Designing a nanobody against a charged helical surface

How does a binder grip a surface that water already serves well? The site considered here, on a tautomerase family protein from Parvibium lacunae, mixes acidic and basic side chains with a few nonpolar ones, mostly on helices. Burying a charged group costs it its water, so a binder must offer something in return. Nothing here has been assayed: all structures and effects on binding are a model's predictions.

Target sequence: MMMALVRVDFHESRPPDFQEKIGEIITQVMREVLKVPDAENYVIAEAHSHTAVCHQPGVLDDAQRAQIVFIQITLNQGRTTDLKQAFYAELKQRMQEQLGVSTSAIYINLVEVDRANWAFA

Starting nanobody: QVQLQESGGGLVQAGGSLRLSCAASGSISDSDIVGWYRQAPGKQREFVAISGNRLRYEAGSVKGRFTISRDNAKNTVYLQMNSLEPEDTAVYYCNVDINEKEYWGQGTQVTVSA

This is the structural model for those sequences.
Amino acid sequence: MMMALVRVDFHESRPPDFQEKIGEIITQVMREVLKVPDAENYVIAEAHSHTAVCHQPGVLDDAQRAQIVFIQITLNQGRTTDLKQAFYAELKQRMQEQLGVSTSAIYINLVEVDRANWAFA
Amino acid sequence: QVQLQESGGGLVQAGGSLRLSCAASGSISDSDIVGWYRQAPGKQREFVAISGNRLRYEAGSVKGRFTISRDNAKNTVYLQMNSLEPEDTAVYYCNVDINEKEYWGQGTQVTVSA
């Protein structure tokens, strides 16, 4: 079982179809690079108001807050560092090319877990 | 339905070179992901090289020595392997993802003698 859970969080100023498009891109790259089947990949993409991104004053200005895209992926452990680096680079490149997202605004976190940490019906 | 046919494997002395080829029975476009993986005896299959949308990725153990390329007009993926080491001994598999469906070749044996 190659289960994955994905959270994508971004600013509400993104275009109306952004959440569908980014979900499709993430799922595709996870399948192609990380070998996570579509049927085992669950993505929640959510737009947030400006004030939802809480940060120290002077660290992010309003334009930077509007541009940030957070991507957190929980998946099983066992992938090499080199493969993870390939995944980050490919995903960022496609988001820039297909969605116009600056790669410096993309934050990706992989949370690797043991297979025993999942419970399904 | 796409079929993949690998060739170019064999026995080679350390320091030598080999070029693996993978001919696909269907069309490969620039947006399709192609790659090479390998499996040594008693080990898990591991990533060797991937040609992404715009960029190429190589495992650290082969960086600078192996180069993935493709000729989409011939529906063929290549792996140029230089400066081969005994640790490169494995079955090498071609992998493509076309129209959201993943295809694997049968594998070709590469054996590097000391």
């Amino acid at each position: 079982m190659m289960m994955a859970l994905v959270r994508v969080d971004f600013h509400e100023s993104r275009p109306p179809d952004f959440q569908e498009k980014i979900g499709e891109i993430i799922t595709q790259v996870m399948r192609e690079v990380l070998k996570v089947p579509d049927a085992e990949n669950y993505v929640i993409a959510e737009a947030h108001s400006h004030t939802a991104v809480c940060h120290q004053p002077g660290v992010l200005d309003d334009a930077q807050r509007a541009q940030i895209v957070f991507i957190q992926i929980t998946l099983n452990q066992g992938r090499t560092t080199d493969l993870k680096q390939a995944f980050y680079a490919e995903l960022k490149q496609r988001m820039q090319e297909q969605l116009g997202v600056s790669t410096s605004a993309i934050y990706i976190n992989l949370v690797e877990v043991d297979r025993a940490n999942w419970a399904f019906a | 339905q796409v079929q993949l046919q690998e060739s170019g494997g064999g026995l080679v002395q350390a320091g030598g070179s080999l070029r693996l080829s993978c001919a696909a029975s269907g069309s490969i476009s620039d947006s399709d992901i192609v790659g090479w993986y390998r499996q040594a005896p008693g080990k898990q299959r591991e990533f060797v090289a991937i040609s992404g949308n715009r960029l190429r990725y190589e495992a650290g153990s082969v960086k600078g020595r192996f180069t993935i390329s493709r000729d989409n007009a011939k529906n063929t993926v290549y792996l140029q392997m230089n400066s081969l080491e005994p640790e490169d001994t494995a079955v090498y598999y071609c992998n493509v993802d076309i129209n959201e469906k993943e295809y694997w070749g049968q594998g070709t044996q590469v054996t590097v003698s000391a």

Numbering is sequential along each chain, without an antibody scheme. Each variant changes the incumbent, the best nanobody so far, and is compared with it.

Given I33D+Y57D+D97N, the variant is expected to fall far short of the starting design in binding. Originally, binder I33 rests against target E32, binder Y57 covers target A86, A89 and E90 while hydrogen bonding to the last, and binder D97 pairs with target R31. The variant cannot be placed reliably, but two new carboxylates near target glutamates and a forfeited salt bridge are plausible costs.

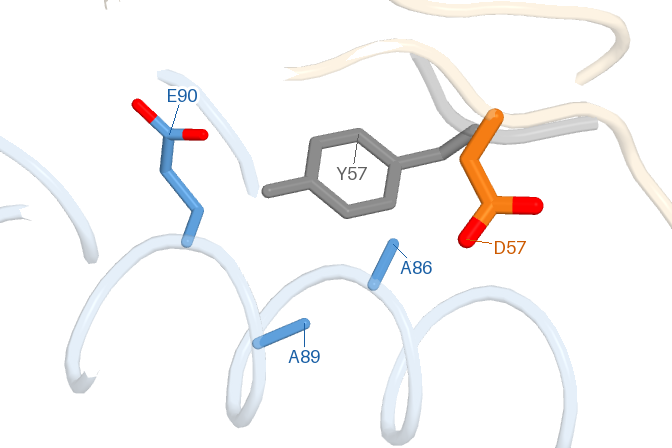
Y57D laid onto the earlier pose, with the old side chain gray, the new one orange, and target A86, A89 and E90 blue. Here and below, any dashes link polar atoms that lie close in one sampled model; some don't hold up in repeat predictions, and the text doesn't count them.

By the model's reckoning, the Y57H+N95S variant is a far weaker binder than the incumbent. Its position is uncertain. Histidine may lack the tyrosine's reach to target E90, and serine may be too short for the hydrogen bond that binder N95 makes to target K35.

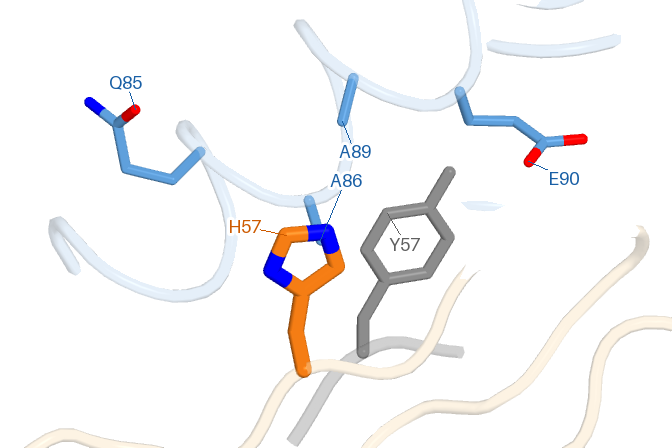
Y57H beside target Q85, A86, A89 and E90.

Computed for I33T+G52T: tighter binding, making this the incumbent. Binder T33 keeps the contact with target E32 and adds a hydrogen bond. Binder T52 touches and hydrogen bonds to target E90, which glycine only grazes. Hydroxyls suit carboxylates, and these gains apparently outweigh the loss of binder N53's hydrogen bonds and binder L55's contact with target Q93.

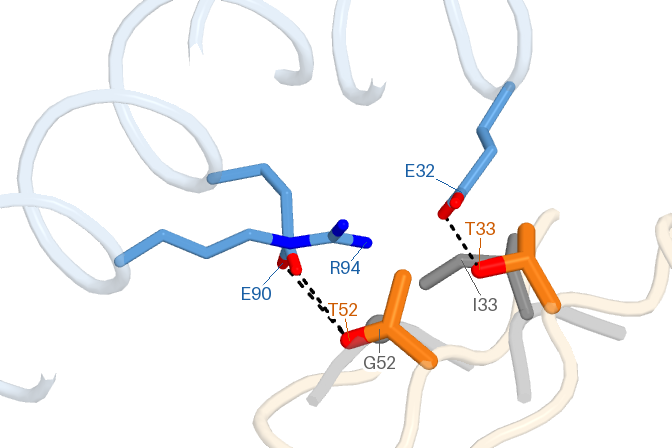
I33T and G52T with target E32, E90 and R94.

With T52H+Y57I+E102W, binding is expected to fall far below the incumbent's. The changes replace two hydrogen bond partners of target E90 and the acid that pairs with target K35. No dependable arrangement emerges, so any of these could be responsible.

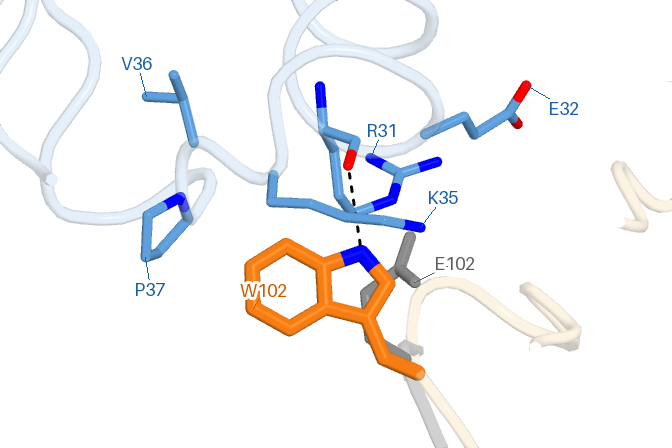
E102W near target R31, E32 and K35.

The model rates L55E+Y57Q a much weaker binder, and cannot settle where it sits. Binder L55 only brushes target E90, but a glutamate there could repel it, while glutamine offers no ring to cover the target's alanines.

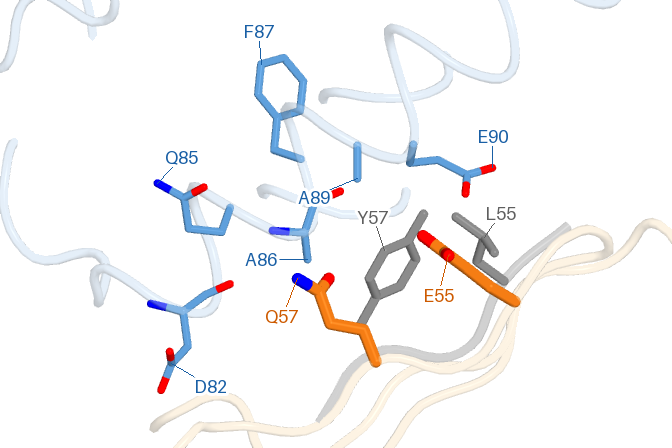
L55E and Y57Q laid onto the earlier pose, near target A86, A89 and E90.

For T52Y+Y57A+E102R, computed binding is far weaker. Without a trustworthy structure, we can only infer why: tyrosine may crowd target E90, alanine discards the ring at binder position 57, and arginine turns an attraction to target K35 into a likely repulsion.

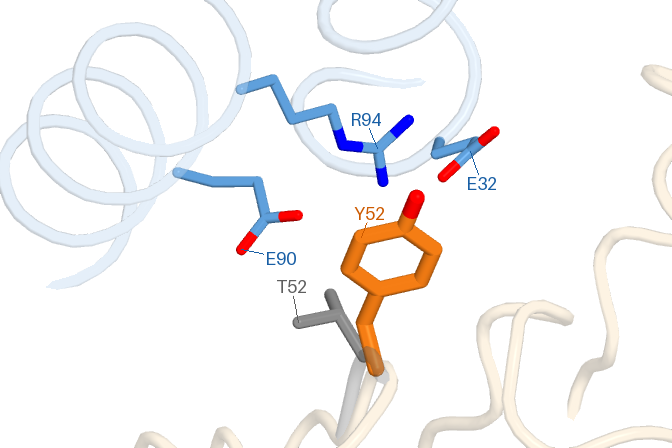
T52Y laid onto the earlier pose, with target E32, E90 and R94.

Given R54A+Y57F, predicted binding falls far short of the incumbent's, and the placement is unreliable. Phenylalanine lacks only the tyrosine hydroxyl, which makes that group a tempting explanation. However, the alanine also removes binder R54's salt bridges to target E90 and E97, so the two effects cannot be separated.

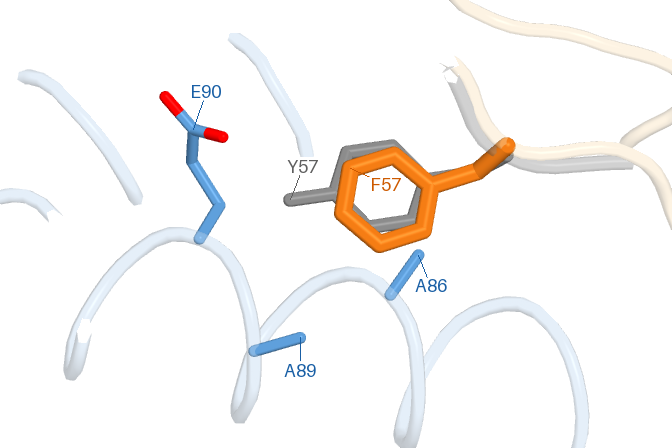
Y57F with target A86, A89 and E90.

By the model's reckoning, I50V+E100L+E102L binds far more weakly. In the incumbent, binder I50 touches target V33, both binder glutamates lie against target R31, and E102 also pairs with target K35. The variant has no clear placement, but leucine cannot form that salt bridge, which may cost more than is gained by removing binder E100's charge near target D38.

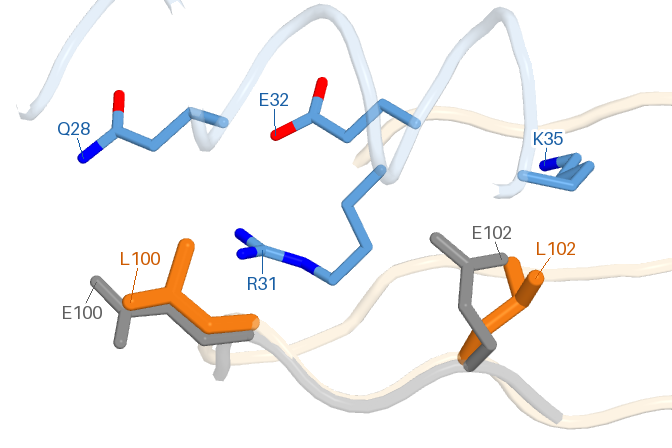
E100L and E102L laid onto the earlier pose, near target R31, E32 and K35.

Computed for L55G+E100K: tighter binding, and both changes carry forward. Binder K100 still lies against target R31 but ends the like-charge encounter with target D38, a plausible source of the gain. Glycine makes no steady contact, yet may contribute by letting its loop adjust: binder R54 now leans on target E90, while binder Y57 loses its bond to that residue's backbone.

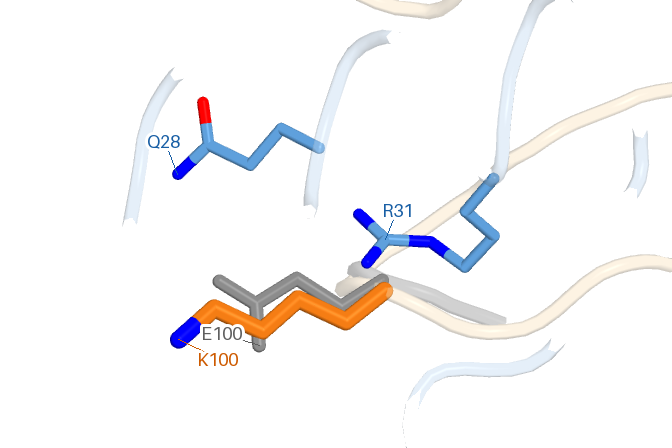
E100K beside target Q28 and R31.

With Y57M+D97S, the variant is expected to bind far less well than the incumbent. Methionine retains only the contact with target A86, losing A89 and E90. Serine still touches target E32 but gives up the salt bridge to target R31. Both parts of the interface lose a polar link, which probably explains the drop.

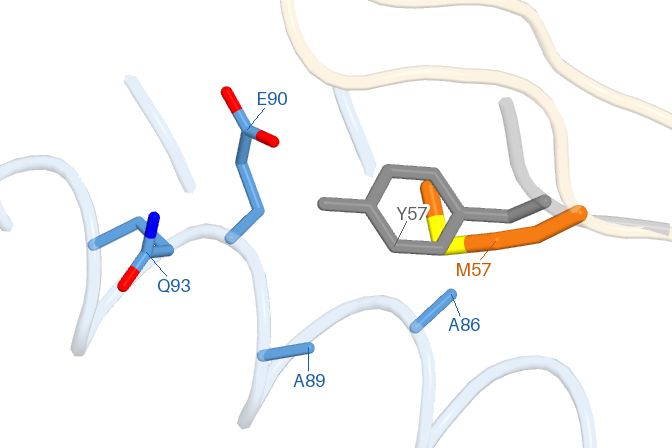
Y57M with target A86, A89, E90 and Q93.

The model judges E58G+N95F a weaker binder. Binder position 58 has little contact either way. Phenylalanine lies against target K35 but cannot accept asparagine's hydrogen bond, and binder W104 and E102 lose contact with target K35 and R31 respectively. The larger ring may disturb its neighbours.

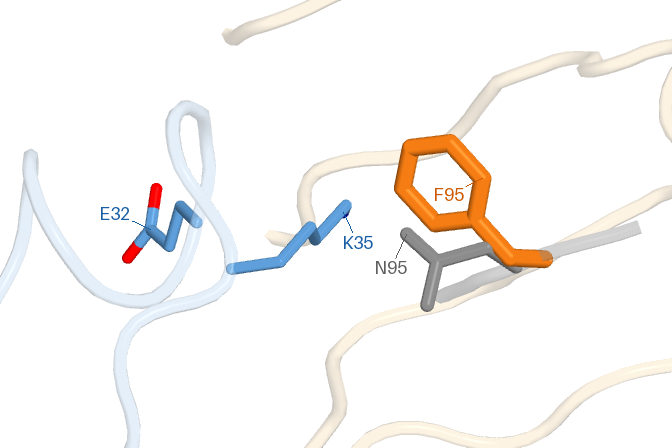
N95F beside target E32 and K35.

For T33I+T52G, computed binding is far weaker. Undoing the threonines removes their hydrogen bonds to target E32 and E90, and binder R54 also loses its salt bridge to the latter. Binder N53 regains a backbone hydrogen bond, apparently too little compensation. The reversal supports the threonines as a pair without telling us which matters more.

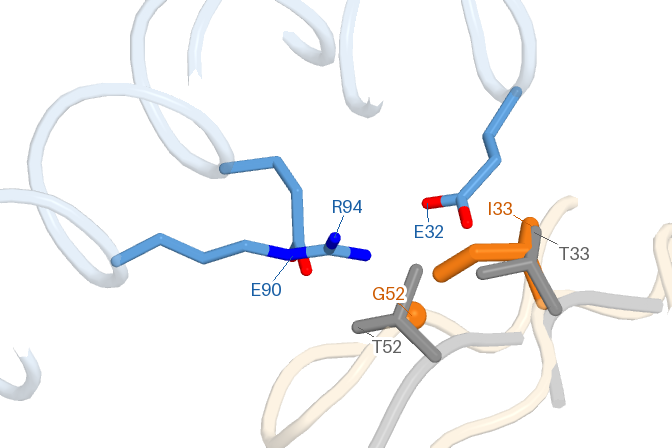
T33I and T52G with target E32, E90 and R94.

Given D32N+N53R+G55L, the variant is expected to surpass the incumbent in binding, and replaces it. The restored leucine meets target Q93, and binder Y57 regains its bond to the backbone of target E90, although binder R54 lets go of that glutamate. Binder N32 and R53 make no steady contact, so the contacts explain the gain only partly. Added positive charge may suit the target's nearby acids.

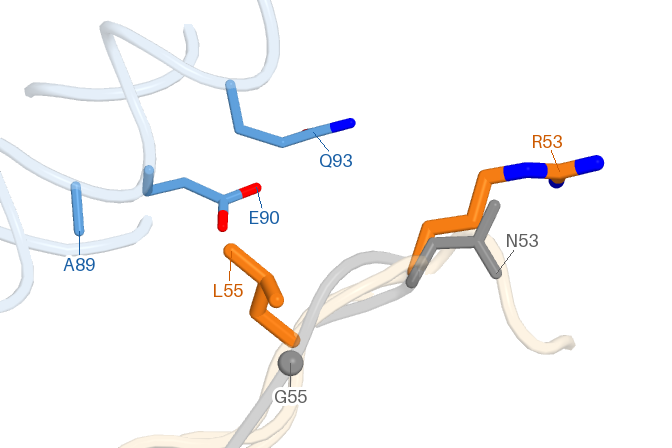
G55L and N53R with target A89, E90 and Q93.

By the model's reckoning, L55V+K101Q is a far weaker binder. Valine loses the contact with target Q93, binder T52 trades its hydrogen bond from target E90 to R94, and binder R54 loses its salt bridge to target E97. Branching close to the backbone may shift this loop. Binder K101 only skims target R31, but losing its charge could matter too.

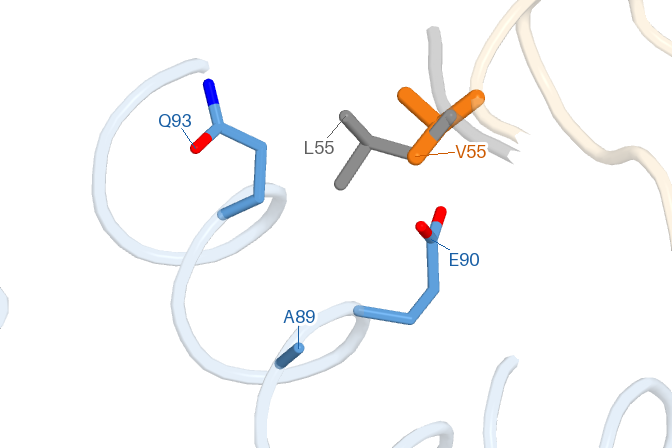
L55V near target A89, E90 and Q93.

Computed for R54T+N95Q+K101E: weaker binding. Threonine hydrogen bonds to target E90 but forfeits the salt bridge to target E97. Glutamine keeps the bond to target K35, and binder E101 has no steady partner. Binder D97 switches from target R31 to K35, and binder K100 pairs with target D38, yet these new pairings seemingly fail to repay the losses.

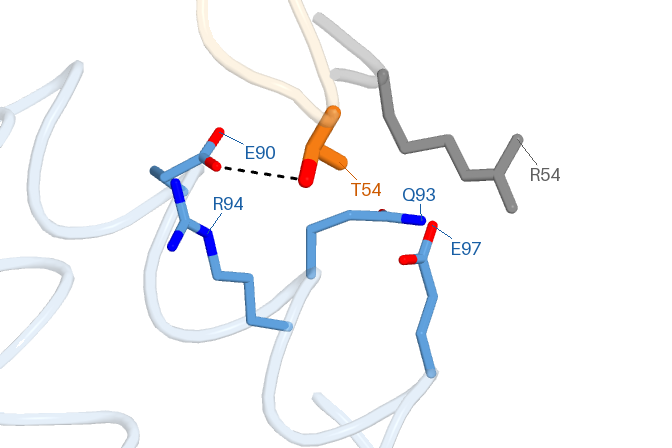
R54T with target E90, Q93, R94 and E97.

With L55S+Y57N, binding is expected to fall far short of the incumbent's. Serine gives up target Q93, and asparagine reaches only target A86. Small polar side chains probably leave too much of this helix uncovered.

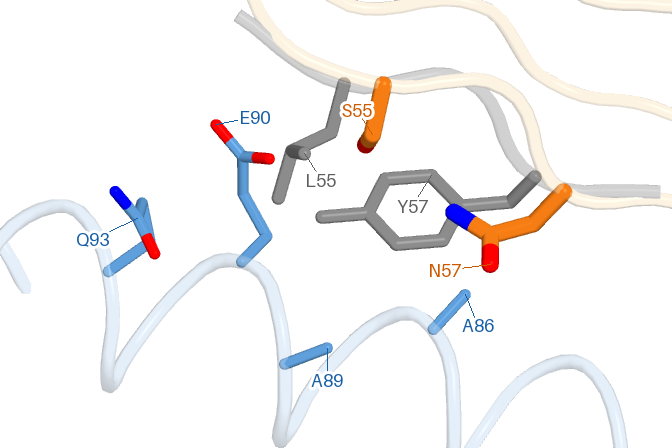
L55S and Y57N with target A86, A89, E90 and Q93.

The best design overall carries D32N+I33T+G52T+N53R+E100K, with L55 back as it began. Its interface is modelled with confidence, and it is predicted to bind far better than the start.

Final nanobody: QVQLQESGGGLVQAGGSLRLSCAASGSISDSNTVGWYRQAPGKQREFVAISTRRLRYEAGSVKGRFTISRDNAKNTVYLQMNSLEPEDTAVYYCNVDINKKEYWGQGTQVTVSA

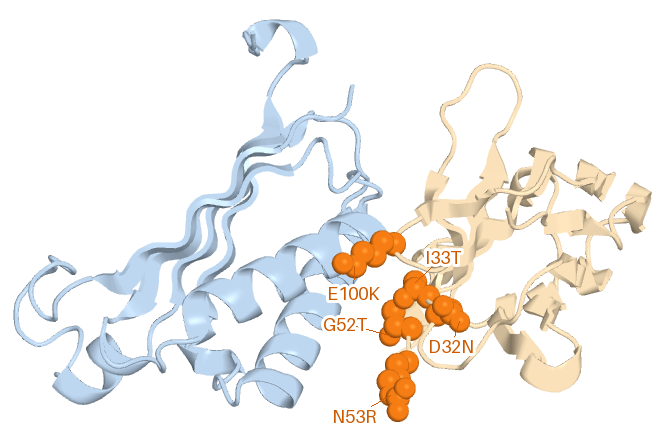
The final complex, with the target pale blue, the binder pale orange, and side chains that differ from the start as orange spheres.

The predictions favor hydroxyls facing the target's glutamates: binder T33 at target E32, and binder T52 and Y57 at target E90. The tyrosine also covers target A86 and A89, and every variant replacing it fares far worse, though always with other changes alongside. Along the same helix, binder F47 covers target D82 and L83, binder L55 meets target Q93, and binder R54 supplies a positive partner for target E97.

Across the site, the predictions favor acids at binder positions 97 and 102 for target R31 and K35, and an amide at binder position 95 for that same lysine, which binder Y37 and W104 also touch. Less negative charge at binder positions 32, 53 and 100 accompanies predicted gains, though none is tested alone. What they discourage is adding acids beside the target's acids, trading polar partners for nonpolar bulk, and giving up the binder's threonine pair or Y57.